The target was a bacterial 6,7-dimethyl-8-ribityllumazine synthase, with the sequence: MQPVIHQGRLNAEGFRFAIVASRWNDFLTARLLEGALDALERLGADEKAVEIFKVPGSFEIPLMARRCAQTSKWDAVICLGTIIRGQTPHFDYIAGEVTKGIAQAGMETGVPVVYGIITADTLEQAIDRAGVKLGNKGFEAAMSAVELVNLYKVMSDK

The starting design was a 93-residue minibinder: SKLIYFVLEREGKKFKVVAKILTQKEYVDYLADNFSLEELKKFQKDVEEYAEKHGDRALLKAYGVDPDSEEEVNLFTLLNYMVENIIFEKEQQ

This is the structural model for those sequences.
């Protein structure tokens, strides 16, 4: 059996991207941002088609991501942040709310809202996860966003 | 600027792929022009099998990628995704 298979291309030309990045743990989140921008550039994104929304902390990411997705200005939203258990007694709250809110923003708007958040128990673990498995999590999130926007466009085109 | 190379295997020979200075389109065109569908599929399978057996750091070293270079690892990740994308497009034609 050979069903029809749809898959998004890795071509960012002609698409607009919003990046929502928290300022909390800015050292690590800045690395994620650099990775996301590098991926978008290599995949052909126009510099003027990429906009960054800095929010105070990871808790504010889902709200801003939802607002970006609701405007219809961007074809995808890339969420970047770092949440470390040892830095906050509210870790389980924040990590859970961020994950749920990002998923809901995409489901409610029909715009790809991509999760690029590092969650870790310690700062040392977070540093390892920021650049350990096949590179930068921000780079990977941007690649996923590009794949998804292309897949959505296939569904929308006649 | 320095060039970053990745190694692809073709009929027992290894070829360097220049990743740093190419656009996505040029990179895809280079891979499609220089490697057959079978060679790209073999590369994809070899990567998956090696990573499963030996882990990601050993995989990277086996392909000449410095596992502590974020830039090189990112570019190797991109290479793998582009190969997957090219395979998909060729199989749909």
């Amino acid at each position: 059996m050979q069903p029809v298979i749809h898959q998004g291309r890795l071509n960012a030309e002609g698409f607009r991207f919003a990046i929502v990045a928290s300022r909390w743990n800015d050292f690590l989140t800045a690395r994620l941002l650099e990775g996301a921008l590098d991926a978008l550039e290599r995949l052909g994104a126009d510099e003027k088609a990429v906009e960054i929304f800095k929010v105070p902390g990871s808790f504010e990411i889902p709200l801003m991501a939802r607002r970006c997705a609701q405007t219809s200005k961007w074809d995808a939203v890339i969420c970047l942040g770092t949440i470390i258990r040892g830095q906050t007694p509210h870790f389980d709250y924040i990590a859970g709310e961020v994950t749920k809110g990002i998923a809901q923003a995409g489901m409610e708007t029909g715009v790809p809202v991509v999760y690029g958040i590092i969650t870790a128990d310690t700062l040392e673990q977070a540093i390892d996860r920021a650049g350990v498995k096949l590179g930068n999590k921000g780079f990977e999130a941007a690649m996923s966003a590009v794949e998804l926007v292309n897949l959505y466009k296939v569904m929308s085109d006649k | 600027s320095k060039l970053i190379y990745f190694v692809l295997e073709r009929e027992g020979k290894k070829f360097k792929v220049v990743a740093k200075i190419l656009t996505q389109k040029e990179y895809v065109d280079y891979l499609a022009d220089n490697f057959s569908l079978e060679e790209l599929k073999k590369f994809q399978k070899d990567v998956e099998e090696y990573a499963e057996k030996h882990g990601d750091r050993a995989l990277l070293k086996a392909y000449g990628v410095d596992p502590d270079s974020e830039e090189e690892v990112n570019l190797f990740t991109l290479l793998n995704y582009m190969v997957e994308n090219i395979i998909f497009e060729k199989e749909q034609q």

The site comprised a loop running from target I5 to L10, a helical stretch carrying R31, R42 and L43, and a loop at L134 to N136 leading into the helix bearing F139 and M143. The binder met it mainly through its fourth helix, together with Q24 in its first. All structures and outcomes described here were computed rather than measured. Each design was made from, and compared with, the best one so far, termed the reference.

## Design 1: positions 10, 15 and 24

The first design changed R to K at position 10, F to L at position 15 and Q to F at position 24. Binder R10 and F15, both in strands, had no stable target contact. Q24 lay against target L10 and L43, hydrogen-bonded to the L10 backbone and shared a backbone hydrogen bond with R42.

The variant performed far better in prediction and became the reference. F24 rested against target N11, L43 and G44, while K10 and L15 made no lasting contact. The binder's first strand also engaged, with L3 against target E41 and R42, and I4 bonding to R42 through the backbone. Burial of the aromatic ring and the added strand contacts plausibly explained the gain, although no mutation was tested alone.

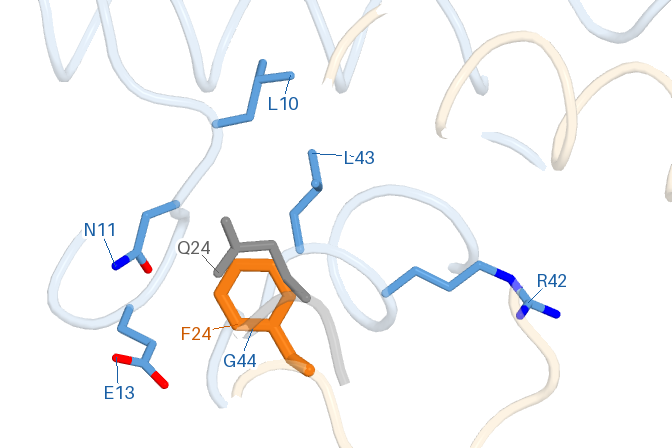
Q to F at position 24 near target L10, N11, R42, L43 and G44, with the old side chain gray, the new one orange and target residues blue. Here and below, any dashes link polar atoms that lie close in one sampled model; the text counts only contacts that most of the models share.

## Design 2: position 78

L to A at position 78 shortened a fourth-helix side chain that touched target R42 and F139. The computed verdict was a large impairment. A78 still reached F139 but not R42, suggesting that leucine filled a space between the two target helices that a methyl group could not.

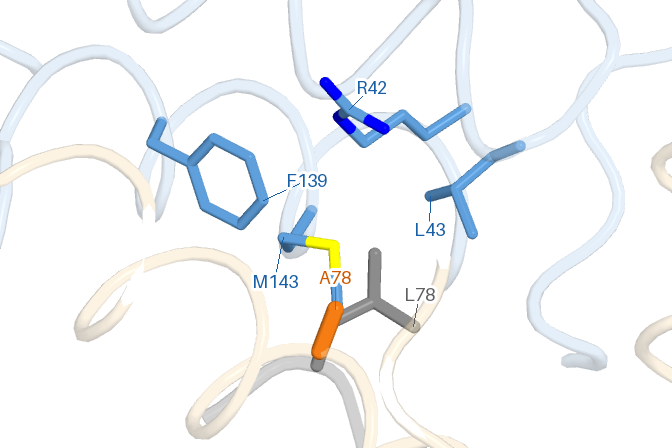
L to A at position 78, with target R42, L43, F139 and M143.

## Design 3: positions 3, 81 and 82

This design combined L to P at position 3, Y to M at position 81 and M to Y at position 82. L3 had touched target E41 and R42, Y81 had touched M143, and M82 had touched L10.

Predicted affinity turned out much lower. M81 and Y82 kept their positions' partners and binder E70 reached target G131, but P3 only grazed R42. Proline, which lacks a backbone NH, may have disturbed the strand, though poorer fit at 81 or 82 could also have contributed.

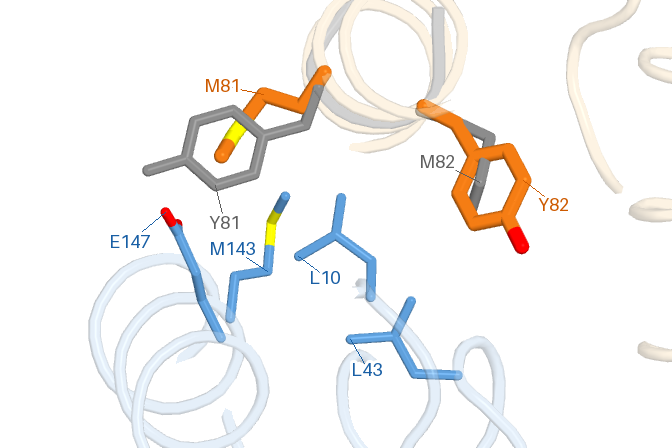
Y to M at position 81 and M to Y at position 82, with target L10, L43, M143 and E147.

## Design 4: position 73

V to I at position 73 enlarged a residue lying against target L134 and G135. The variant was modelled to bind about as tightly as the reference and was not retained. I73 kept both partners, and binder L78 added a contact with target L43. The loop apparently accommodated either branched side chain.

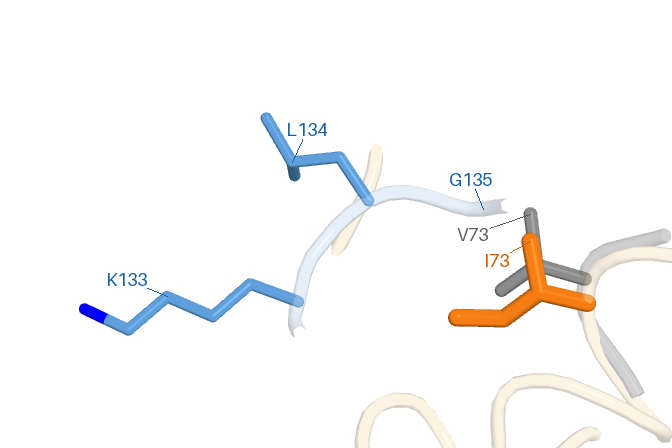
V to I at position 73, beside target K133, L134 and G135.

## Design 5: positions 13, 54 and 85

The mutations were K to G at position 13, H to Y at position 54 and N to Q at position 85. Only N85 had a steady hold on the target, touching R9 and L10 and hydrogen-bonding to the G8 backbone.

The variant was expected to bind about as well as the reference, which stayed in place. G13 and Y54 formed no persistent contacts. Q85 still touched R9 and L10 but bonded to the backbone of L10 instead, so either amide seemed able to find a partner along this loop.

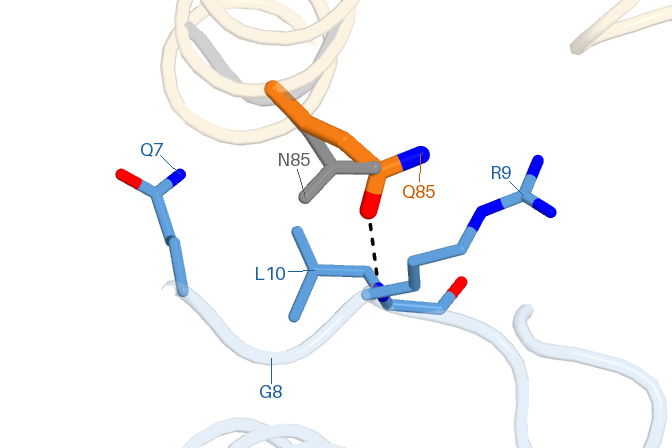
N to Q at position 85, along target Q7, G8, R9 and L10.

## Design 6: positions 70, 74 and 75

This design introduced E to R at position 70, N to R at position 74 and L to A at position 75. E70 had formed a salt bridge with target R31 and a hydrogen bond with N136. N74 had bonded to the N136 backbone and touched F139, while L75 lay on R42.

In the model, the variant performed worse than the reference. Both bonds to N136 disappeared, R70 sat near the like-charged R31, and A75 scarcely reached R42. Binder L78 traded target F139 for L43, and T77 met F139. New salt bridges from R70 to target E34 and from R74 to D38, with a hydrogen bond from Y81 to E140, apparently fell short of compensating.

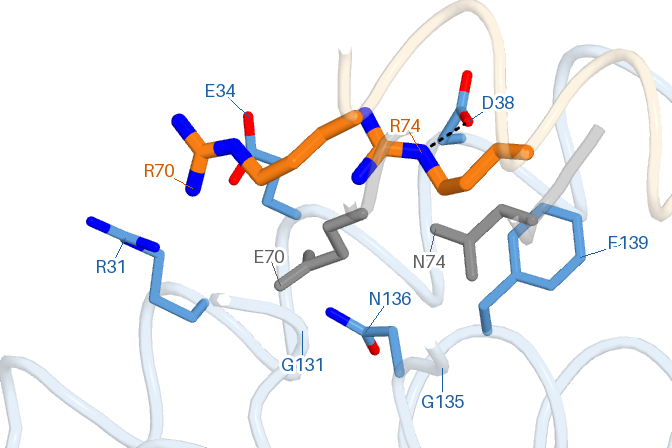
E to R at position 70 and N to R at position 74, with target R31, E34, D38, N136 and F139.

## Design 7: position 80

N to L at position 80 altered a fourth-helix residue with no steady target contact. The predicted verdict was an improvement, and this design became the reference.

L80 did not engage the target either, but binder L78 gained a contact with L43 and binder E84 a hydrogen bond with Q7. Leucine favors helices more than asparagine does and may have steadied this one, an indirect effect that the contacts could not establish.

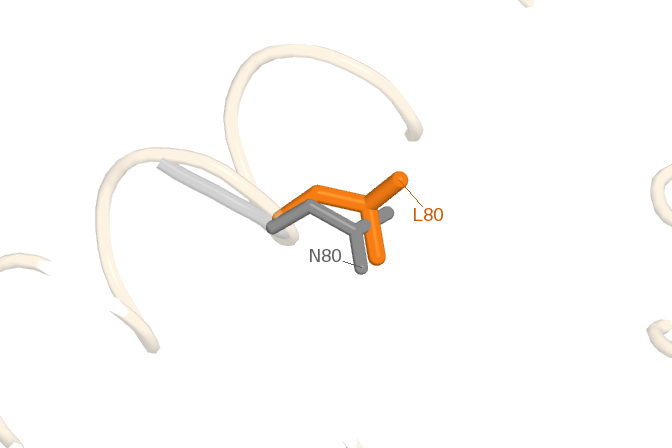
N to L at position 80, with no target residue close enough to be drawn.

## Design 8: positions 5, 70 and 74

Y to H at position 5 was combined with E to I at position 70 and N to E at position 74. Y5 had lain against target R42 and bonded to its backbone. E70 had engaged R31 and N136, and N74 had engaged N136 and F139.

Computed affinity came out far lower. H5 touched R42 without the hydrogen bond, I70 moved to target G131 and V132, and E74 kept F139 but approached the like-charged D38. Binder S1 gained a bond to target E41, whereas E71, V73 and E84 lost their links to R42, L134 and Q7, respectively. The combined loss of polar anchors, with possible repulsion, was the likely cause.

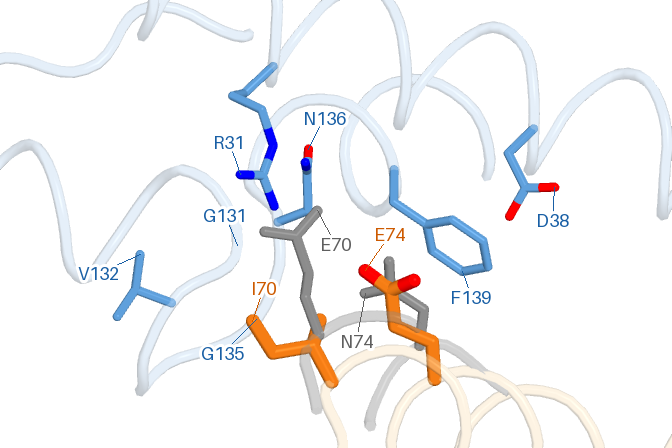
E to I at position 70 and N to E at position 74, with target R31, D38, V132, N136 and F139.

## Design 9: position 74

N to L at position 74, on its own, replaced the amide that bonded to the target N136 backbone and touched F139. The variant was predicted to bind much less tightly than the reference.

L74 kept F139 but could not form the hydrogen bond. Nearby, binder E70 no longer packed against N136, V73 left L134, and L78 left F139. Because leucine is similar in size to asparagine, the result suggested that the amide's bond helped seat this part of the helix.

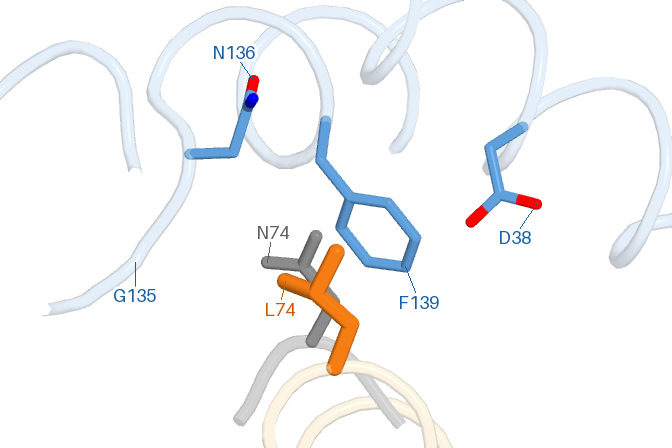
N to L at position 74, with target D38, G135, N136 and F139.

## Design 10: position 71

E to R at position 71 reversed the charge of a residue salt-bridged to target R42. The variant was expected to bind about as well as the reference and was not carried forward. R71 now lay near a like charge, so the original bridge probably contributed little, as is common for ion pairs exposed to water.

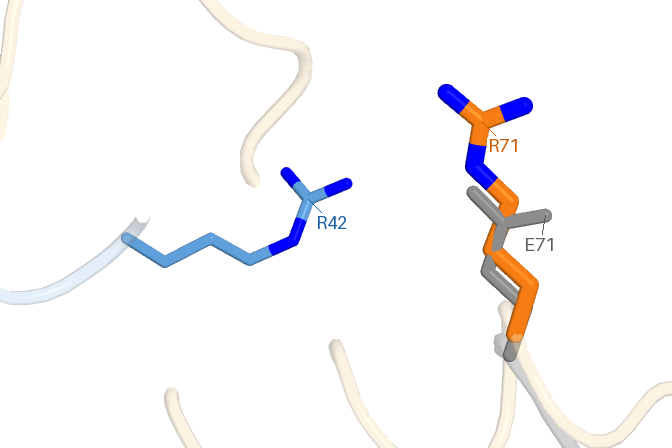
E to R at position 71, beside target R42.

## Design 11: positions 84, 89 and 92

The mutations were E to R at position 84, E to Q at position 89 and Q to I at position 92. E84 had hydrogen-bonded to target Q7, E89 had formed a salt bridge with R9, and Q92 had only brushed I5.

The variant's predicted performance was worse than that of the reference. R84 had no stable partner, Q89 touched R9 without the salt bridge, and I92 remained marginal. Binder N85 also lost a bond to the target L10 backbone. Weaker polar attachment to this loop was a plausible cause, but the individual mutations' shares were unresolved.

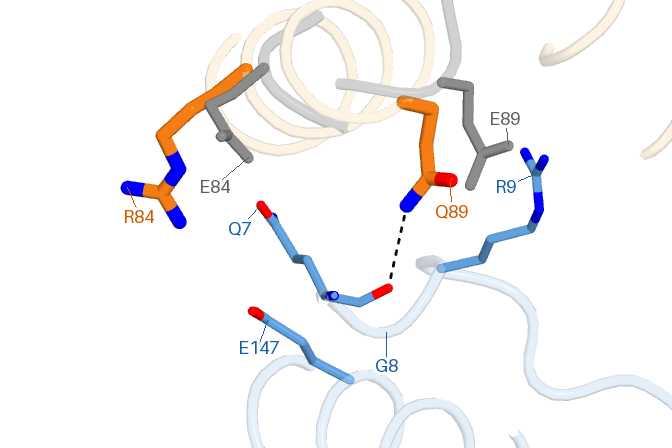
E to R at position 84 and E to Q at position 89, with target Q7, G8, R9 and E147.

## Design 12: position 24

F to W at position 24 enlarged the ring that, in the current reference, touched target N11, E13, L43 and G44. The modelled verdict was a large impairment. W24 kept those contacts except E13, and binder N85 lost its bond to the target L10 backbone. The bulkier indole may have fitted poorly and displaced the neighboring interface.

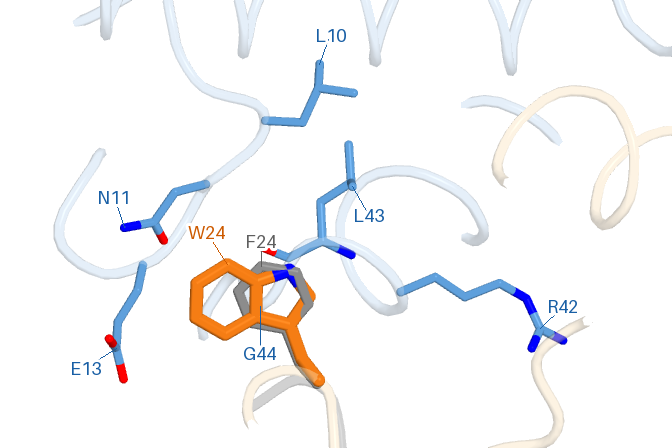
F to W at position 24, with target L10, N11, E13, L43 and G44.

## Design 13: position 75

L to V at position 75 shortened a side chain resting on target R42. Predicted affinity was essentially unchanged, and the reference was kept. V75 still touched R42, suggesting that a smaller hydrophobic residue sufficed here.

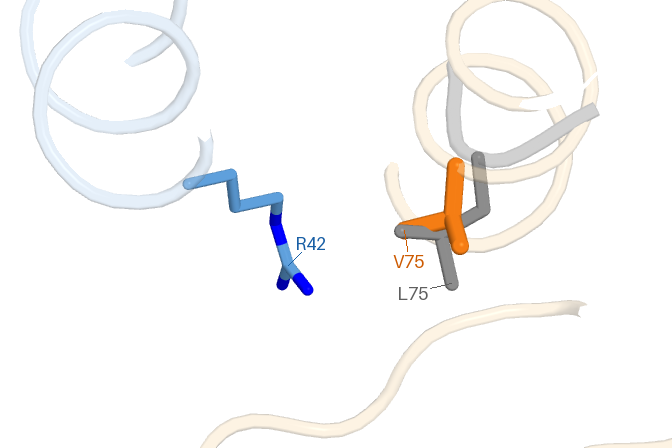
L to V at position 75, beside target R42.

## Design 14: positions 56, 71 and 88

This design changed D to L at position 56, E to Q at position 71 and F to L at position 88. D56, in the third helix, had touched target L134, E71 had paired with R42, and F88 had covered I5, H6 and Q7.

The variant was computed to bind less tightly than the reference. L56 retained L134, Q71 hardly met R42, and L88 lost H6. Binder Q92 gained a bond to the target I5 backbone, while E84 lost its bond to Q7. Since position 71 had tolerated charge reversal, the smaller side chain at 88 was a likelier cause, though an effect at 56 could not be excluded.

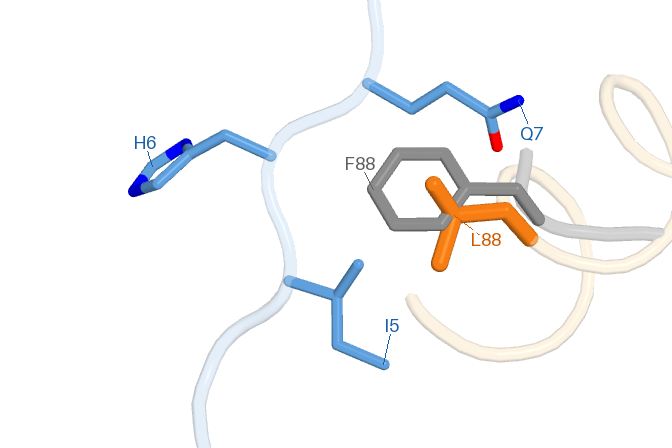
F to L at position 88, with target I5, H6 and Q7.

## Design 15: position 84

E to F at position 84 replaced the carboxylate that hydrogen-bonded to target Q7. The variant was expected to bind less tightly than the reference. F84 lay against Q7 without bonding, and binder V73 and L78 lost contact with target L134 and M143, respectively. As with arginine in design 11, losing the bond coincided with a poorer prediction, suggesting that Q7 was best served by a hydrogen-bond acceptor.

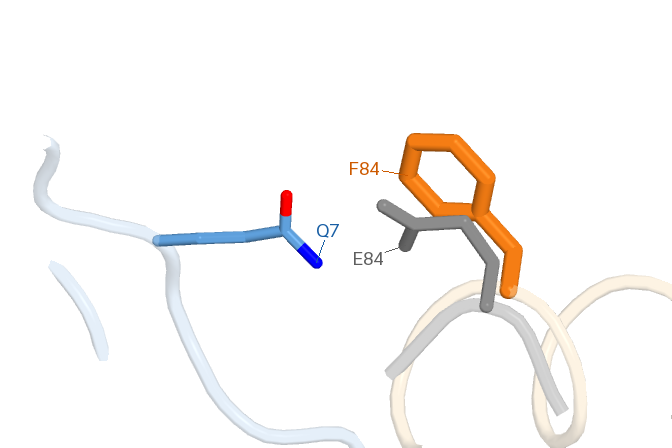
E to F at position 84, beside target Q7.

## Design 16: position 70

E to I at position 70, now tested alone, replaced the residue linking target R31 and N136. Its predicted performance was worse than that of the reference. I70 only skimmed R31 and G131, and binder L78 lost target M143. Isoleucine could supply neither the salt bridge nor the hydrogen bond, which probably explained the decline. The drop was smaller than in design 8, implicating that design's other mutations as well.

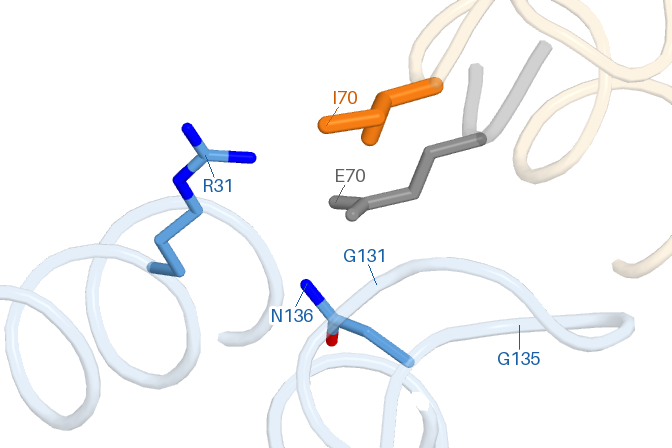
E to I at position 70, with target R31, G131, G135 and N136.

## The final design and the target's preferences

Design 7 was the best overall, with a confidently modelled interface and far better predicted binding than the start. It carried R to K at position 10, F to L at position 15, Q to F at position 24 and N to L at position 80.

Its sequence was: SKLIYFVLEKEGKKLKVVAKILTFKEYVDYLADNFSLEELKKFQKDVEEYAEKHGDRALLKAYGVDPDSEEEVNLFTLLLYMVENIIFEKEQQ

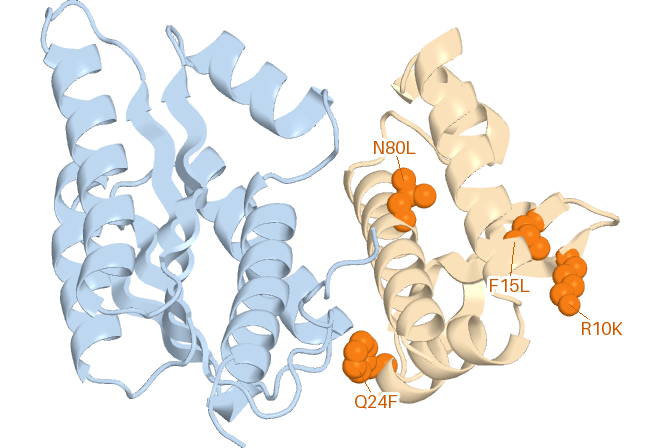
The final complex, with the target pale blue, the binder pale orange and side chains differing from the start shown as orange spheres.

The predictions favored a binder that combined fitted hydrophobic side chains with specific polar anchors. Single mutations gave the clearest support to phenylalanine at 24, against target L43 and G44; leucine at 78, between R42 and F139; and asparagine at 74, bonded to the N136 backbone. They also favored glutamate at 70 for R31 and N136, glutamate at 84 for Q7, and leucine at 80, away from direct contact.

Support came only from combined mutations for preserving binder L3 and Y5 along target R42, Y81 and M82 against M143 and L10, F88 over I5 to Q7, and E89 opposite R9. Position 71 tolerated either charge, 73 and 75 accepted another branched hydrophobic residue, and 85 appeared to accept either amide. The predictions argued most clearly against enlarging the ring at 24, shrinking 78 to alanine, and exchanging the polar anchors at 70, 74 or 84 for hydrophobic side chains.